The target is a Xanthomonas protein containing a co-chaperone DjlA N-terminal domain. Its binding site is a largely helical surface, where nonpolar and aromatic side chains lie among acidic ones and are bordered by loops.

Target sequence: MESLCRSLIAAFVFLELSGDDVVDPDSAISAAEGIAAELQGASLEERTAFVRVCEQEAATSRDQRFAHFVAGLPYSTGLIDDEAKQFIQADVAS

The starting design is a helical minibinder of 91 residues: GGAASSRERRRRRIVIALYAFGLEPAVKNFLKKNPGATIADLEAAIDKNSENMKNDVKELFPDEDEEEIVKEFEEAIKKRADALIEEFKKA

All structures and binding outcomes here come from computation, and none was measured in an experiment. Each variant is made from, and compared with, the best design so far, called the current lead.

What happens when binder Met53, in helix 2, changes to Arg?

Prediction: The variant is expected to bind better, and it becomes the current lead. Methionine rests against target Tyr75. Arginine keeps that contact and adds hydrogen bonds to the backbone of target Tyr75 and Ser76. A long side chain with a positive tip plausibly suits this aromatic patch on an acidic protein.

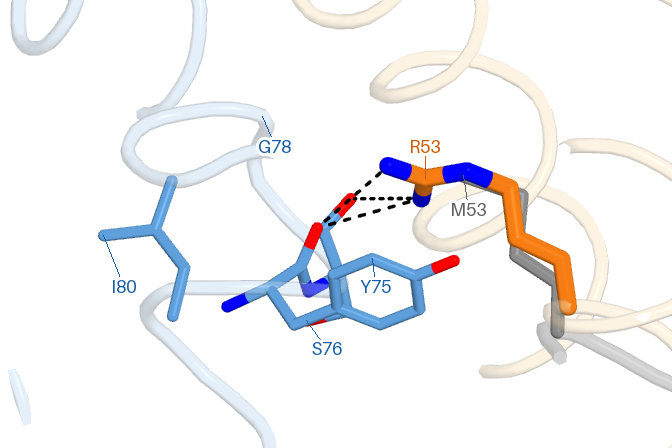
Met53 to Arg near target Tyr75 and Ser76, with the old side chain gray, the new one orange and target residues blue. Throughout, dashed lines are the polar contacts of just the one model drawn; only those that persist from model to model count as bonds in the text.

How does the binder fare with Phe21 to Val, Arg53 to Trp and Arg80 to Asn, one change in each helix?

Prediction: It is a far poorer predicted binder and is dropped. In the lead, Phe21 covers target Glu33, Ala36 and Ala37, Arg53 engages target Tyr75 and Ser76, and Arg80 pairs with target Glu33. The variant cannot be placed reliably on the target, so its contacts are unknown and no single change can be blamed.

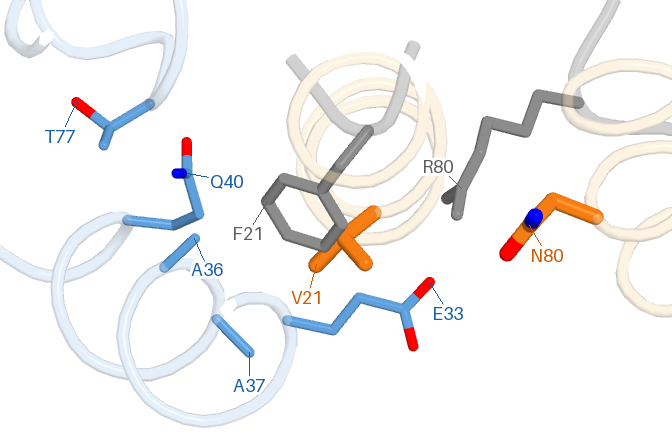
Phe21 to Val and Arg80 to Asn, with target Glu33, Ala36 and Ala37.

What if binder Arg53 alone changes to Asn?

Prediction: This is expected to reduce affinity sharply, so arginine stays. Asparagine makes no lasting contact, giving up the packing on target Tyr75 and the backbone hydrogen bonds. Although it can donate hydrogen bonds, it is probably too short to reach.

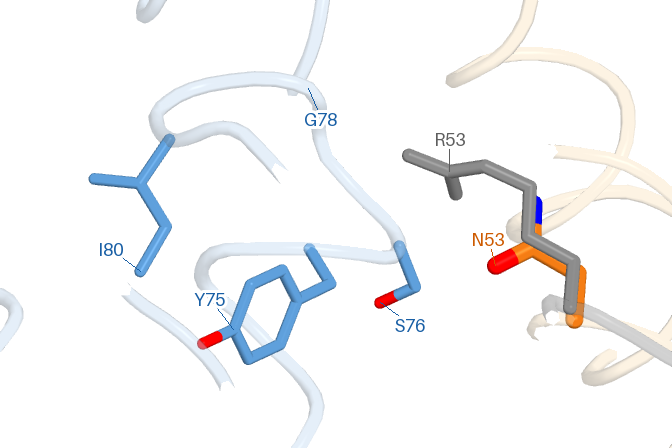
Arg53 to Asn beside target Tyr75 and Ser76.

What follows from changing binder Val15 to Ala in helix 1?

Prediction: Modelled binding is about the same, and the lead keeps valine. Valine touches target Phe69, whereas the smaller alanine has no consistent partner. That contact apparently contributes little.

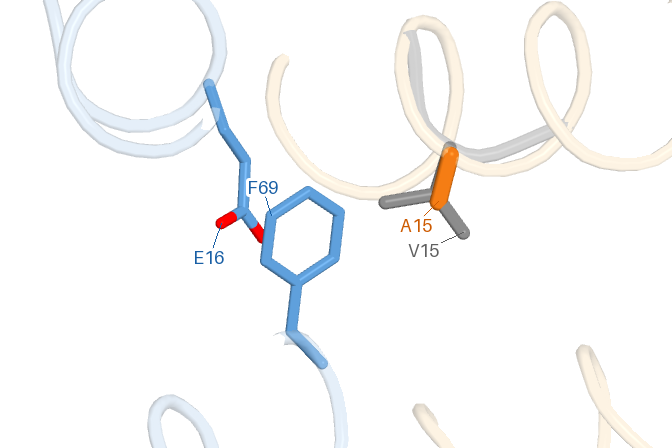
Val15 to Ala near target Glu16 and Phe69.

What is the effect of Arg13 to Leu and Tyr19 to Ile in binder helix 1, with Glu59 to Tyr in helix 2?

Prediction: The variant is expected to bind worse and is set aside. Leu13 loses arginine's salt bridge to target Asp26. Ile19 only grazes target Ser76, where tyrosine lay against both it and Tyr75. Tyr59 meets target His68, as glutamate did. The lost charge pair or the reduced packing could be responsible.

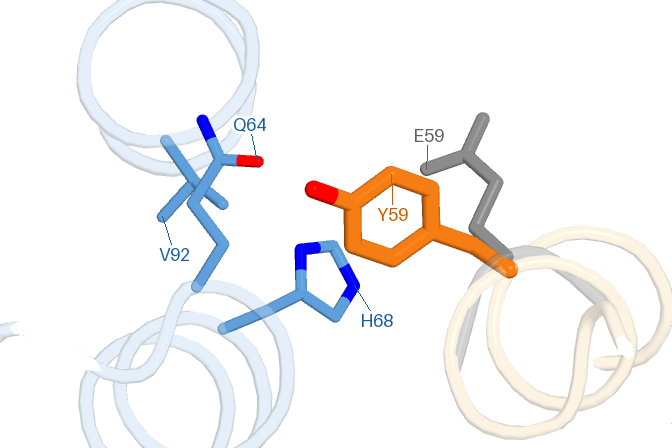
Glu59 to Tyr beside target His68.

How do Arg10 to Met, Val15 to Ile and Tyr19 to Phe, all in binder helix 1, work together?

Prediction: They give a poorer predicted binder, and none is kept. Arg10 forms a salt bridge with target Asp20 and hydrogen bonds to the target backbone at Leu15, Glu16, Ser18 and Val23. Methionine offers only a contact with target Pro25. Ile15 and Phe19 preserve their predecessors' packing, which makes the lost arginine network the likeliest cause.

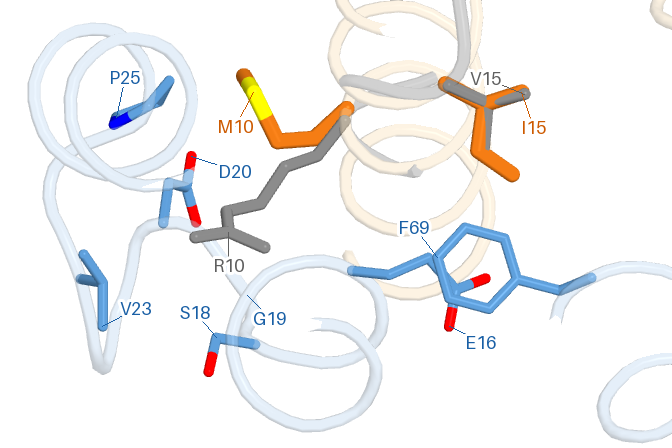
Arg10 to Met and Val15 to Ile, with target Glu16, Asp20, Pro25 and Phe69.

Suppose the binder takes Arg13 to Lys and Asn29 to Tyr in helix 1, plus Arg53 to Tyr. What results?

Prediction: A much weaker binder is expected, and the lead stands. Lys13 retains the salt bridge to target Asp26. Tyr29 trades a hydrogen bond to target Asp81 for broad contact with that residue and the stretch from Gln86 to Gln89. Tyr53, however, leaves target Tyr75 and Ser76 for Asp82. That shift may be the costly part, and the added contacts do not rescue the combination.

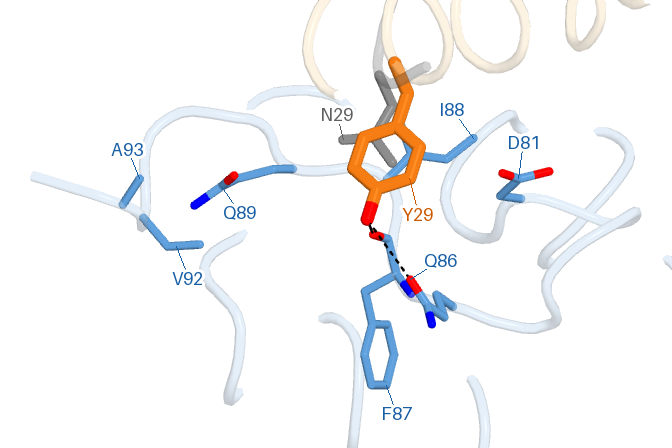
Asn29 to Tyr among target Asp81, Gln86, Phe87, Ile88 and Gln89.

What about Arg7 to Tyr and Lys32 to Tyr in binder helix 1, together with Arg53 to Lys?

Prediction: Computed affinity hardly moves, so the changes are not adopted. Tyr7 keeps arginine's hydrogen bond to the backbone of target Leu17 and adds packing, while position 32 has no stable contact either way. Lys53 still lies on target Tyr75 but lacks the backbone hydrogen bonds. Length and positive charge may matter more there than those bonds, unless another change is compensating.

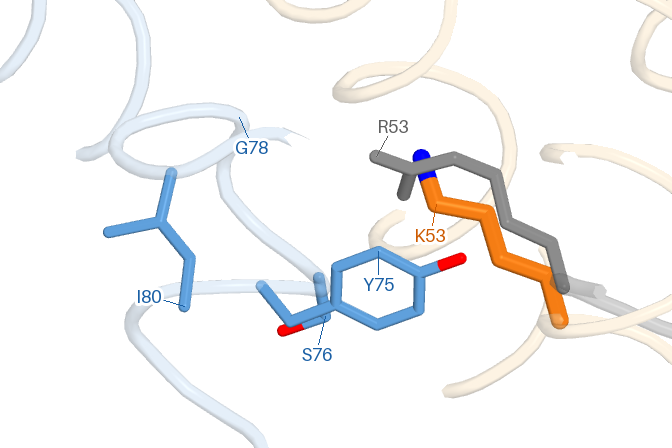
Arg53 to Lys beside target Tyr75 and Ser76.

How does the binder respond to Ile14 to Leu in helix 1, with Asn49 to Arg and Leu60 to Gln in helix 2?

Prediction: It is predicted to bind worse, leaving the lead in place. Leu14 extends isoleucine's packing on target Glu16 and Ala28 to Leu15 and Ile29. Arg49 hydrogen-bonds to the backbone of target Tyr75, a residue asparagine only brushed. Gln60 gives up target Phe69, keeps His68 and gains a backbone hydrogen bond to Arg65. These contacts do not readily explain the decline.

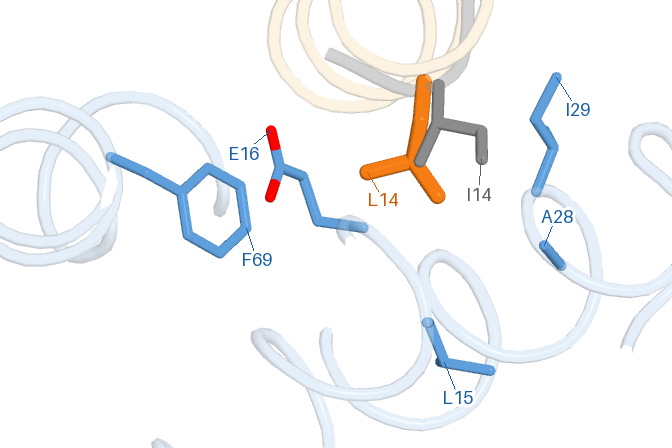
Ile14 to Leu among target Leu15, Glu16, Ala28 and Ile29.

What if Ile14 to Leu and Leu60 to Gln come instead with Pro25 to Val in binder helix 1?

Prediction: This set is expected to enhance affinity, and all three changes enter the current lead. Leu14 adds contact with target Ile29, Gln60 behaves as in the previous variant, and binder Phe61 now rests on target Arg65. Val25 touches target Gln40 and Gly78 just as proline did, but supplies a backbone NH that may steady the helix. The contrast with the previous variant points to gaining Val25, avoiding Arg49, or both.

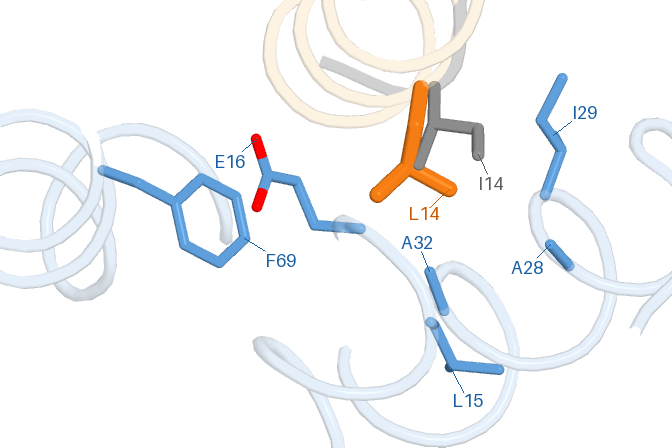
Ile14 to Leu with target Glu16, Ala28, Ile29 and Ala32.

What does changing binder Arg10 to His do by itself?

Prediction: The result is a poorer predicted binder, and arginine remains. Histidine still hydrogen-bonds to the target backbone at Leu15 and Ser18, but misses Val23, and the salt bridge to target Asp20 becomes a hydrogen bond. Being shorter and mostly uncharged, it probably serves this acidic loop less well.

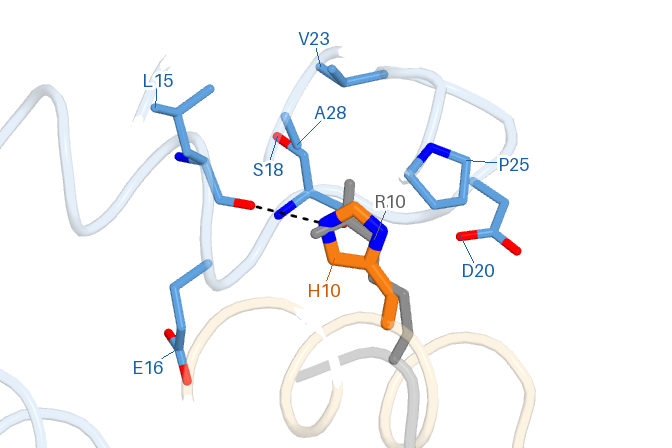
Arg10 to His near target Leu15, Ser18, Asp20 and Val23.

How does binder Arg10 to His perform alongside Lys33 to Arg in helix 1 and Glu59 to Asp in helix 2?

Prediction: Weaker binding is expected, and the lead is unchanged. His10 repeats its reduced network, and Arg33 loses lysine's salt bridge to target Asp81. Asp59 replaces a glancing contact with a backbone hydrogen bond to target His68. Given its effect alone, histidine could account for the result.

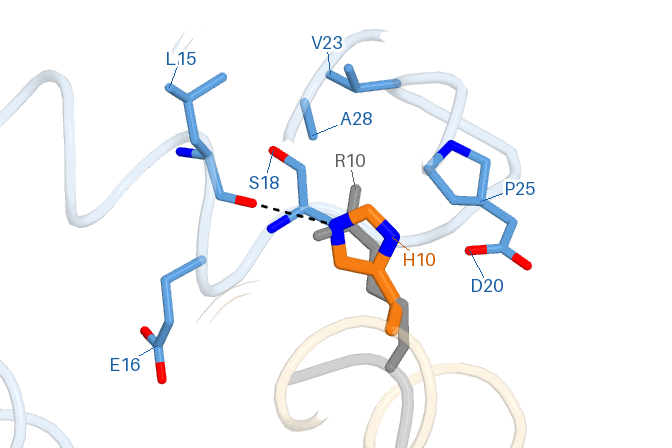
Arg10 to His with target Ser18, Asp20 and Pro25.

And if binder Arg10 to His and Glu59 to Asp are joined by Ala26 to Ser in helix 1?

Prediction: This variant is also predicted to bind worse and is discarded. His10 and Asp59 make the same contacts as in the previous variant. Ser26 skims target Gly78 and Ile80, where alanine had no regular partner, which seems too little to offset the loss of arginine.

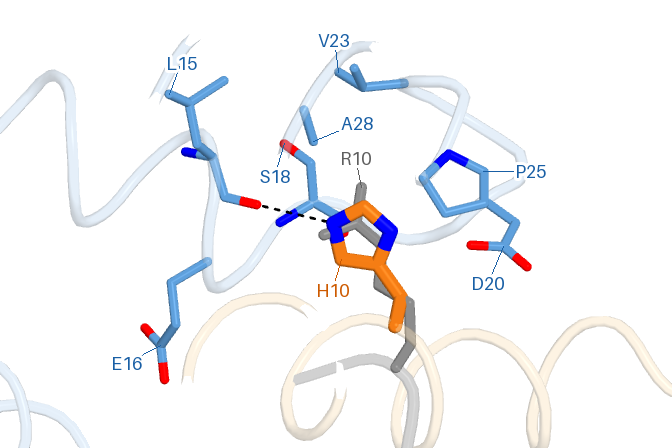
Arg10 to His beside target Leu15, Asp20 and Val23.

What comes of combining binder Arg10 to His and Ala26 to Ser with Asn49 to Tyr?

Prediction: Expected affinity falls steeply, and nothing is carried forward. His10 contacts target Asp20 and Pro25 but makes none of arginine's backbone hydrogen bonds. Ser26 finds no stable partner, and Tyr49 scarcely reaches target Tyr75. Binder Arg53 also loses its hydrogen bond to that tyrosine's backbone, suggesting a wider disturbance.

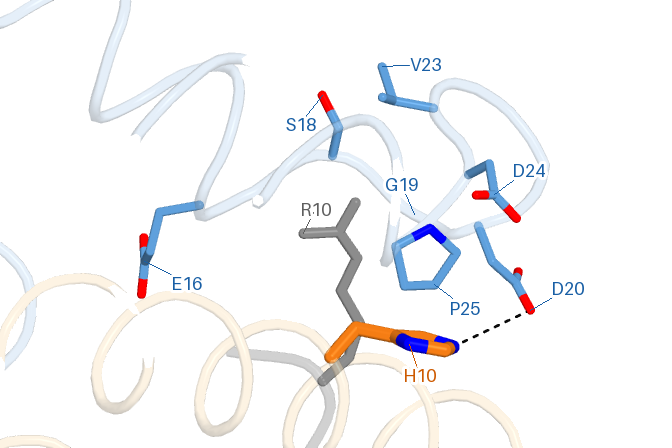
Arg10 to His near target Gly19, Asp20 and Pro25.

What does binder Asn49 to Tyr do on its own?

Prediction: It yields a far poorer predicted binder, so asparagine stays. Asparagine lightly touches target Tyr75 and Asp82, while tyrosine holds no consistent contact. Elsewhere, binder Leu18 parts from target Thr77, binder Gly22 loses its backbone hydrogen bond with target Ser76, and binder Lys33 separates from target Asp81. The bulky ring may alter how the binder sits, which could also explain much of the previous result.

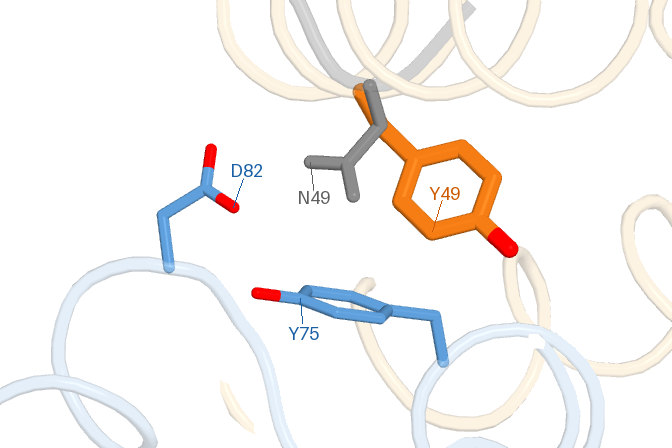
Asn49 to Tyr with target Tyr75 and Asp82.

How do Glu8 to Asp and Phe21 to Trp in binder helix 1 fare with Arg53 to Gln?

Prediction: The variant is expected to bind far worse and is not kept. Asp8 preserves the salt bridge to target Arg65. Trp21 stays on target Ala36 and Ala37 but exchanges Glu33 for Thr77. Gln53 touches target Tyr75 without arginine's charge or backbone hydrogen bond. Either the larger ring or the loss of arginine could be costly, and their effects cannot be separated here.

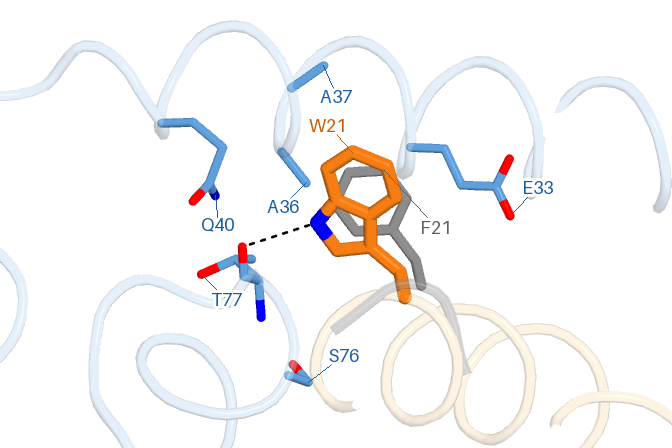
Phe21 to Trp among target Glu33, Ala36, Ala37 and Thr77.

What happens when binder Phe61, in the loop after helix 2, changes to Ile?

Prediction: The change is expected to reduce affinity, and the lead retains phenylalanine. Its ring lies against target Arg65, a contact isoleucine does not sustain. Binder Leu18 also loses touch with target Ser76 and Thr77. A flat aromatic face suits packing against arginine and may help position the rest of the binder.

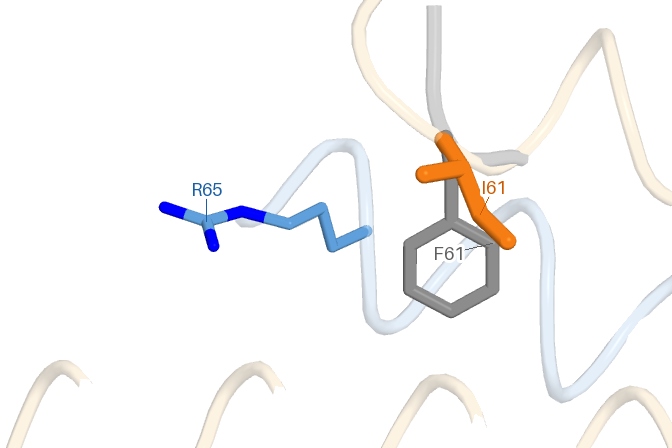
Phe61 to Ile beside target Arg65.

What is the effect of binder Lys33 to Arg alone?

Prediction: Binding is predicted to be much the same, and lysine stays. Both side chains form a salt bridge with target Asp81, so either positive group appears adequate.

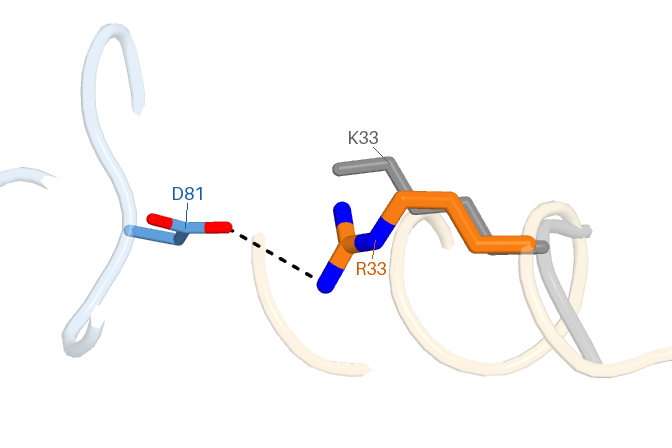
Lys33 to Arg beside target Asp81.

How does Asp56 to Glu in binder helix 2 compare with the current lead?

Prediction: The two are expected to bind about equally, and aspartate is retained. Each acid rests on target Tyr75 and pairs with target Lys85, so the extra methylene seems to be accommodated without benefit.

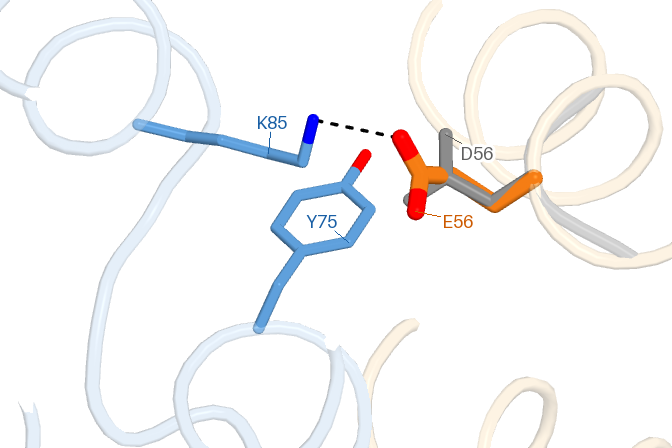
Asp56 to Glu with target Tyr75 and Lys85.

The best design overall carries Ile14 to Leu, Pro25 to Val, Met53 to Arg and Leu60 to Gln, and is predicted to bind far better than the starting design.

Its sequence: GGAASSRERRRRRLVIALYAFGLEVAVKNFLKKNPGATIADLEAAIDKNSENRKNDVKEQFPDEDEEEIVKEFEEAIKKRADALIEEFKKA

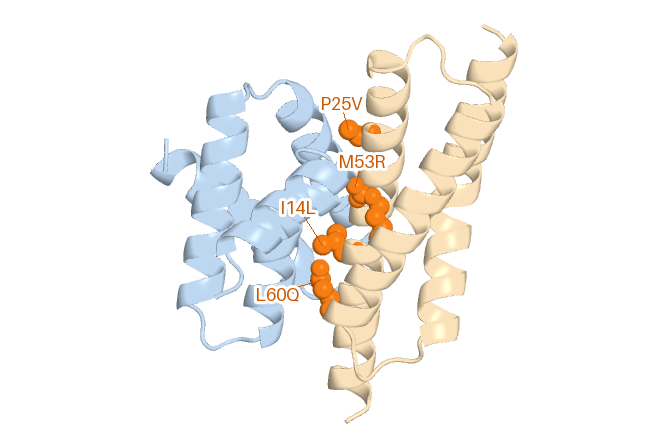
The final complex, with the target pale blue, the binder pale orange and the side chains that differ from the start as orange spheres.

Against this target, the predictions favor a nonpolar helix face surrounded by well-placed charges. Binder Leu14, Ala17, Leu18 and Phe21 cover the target surface around Ile29, Ala32 and Ala36, while binder Tyr19 and Gly22 meet target Ser76. Salt bridges link binder Glu8, Arg13, Lys33, Asp56 and Arg80 to target Arg65, Asp26, Asp81, Lys85 and Glu33, respectively. Charge-preserving changes at binder positions 33 and 56 are individually tolerated, as is alanine at 15.

The clearest predicted preferences in the binder are arginine at 10 for the target's Asp20 loop, a long positive side chain at 53 against target Tyr75, a compact asparagine at 49, and an aromatic ring at 61 against target Arg65. Binder Leu14, Val25 and Gln60 are supported only as a group. The predictions argue against histidine at 10, a short neutral side chain at 53, a bulky ring at 49 and isoleucine at 61, and they suggest that added contact alone is a poor guide to a better design.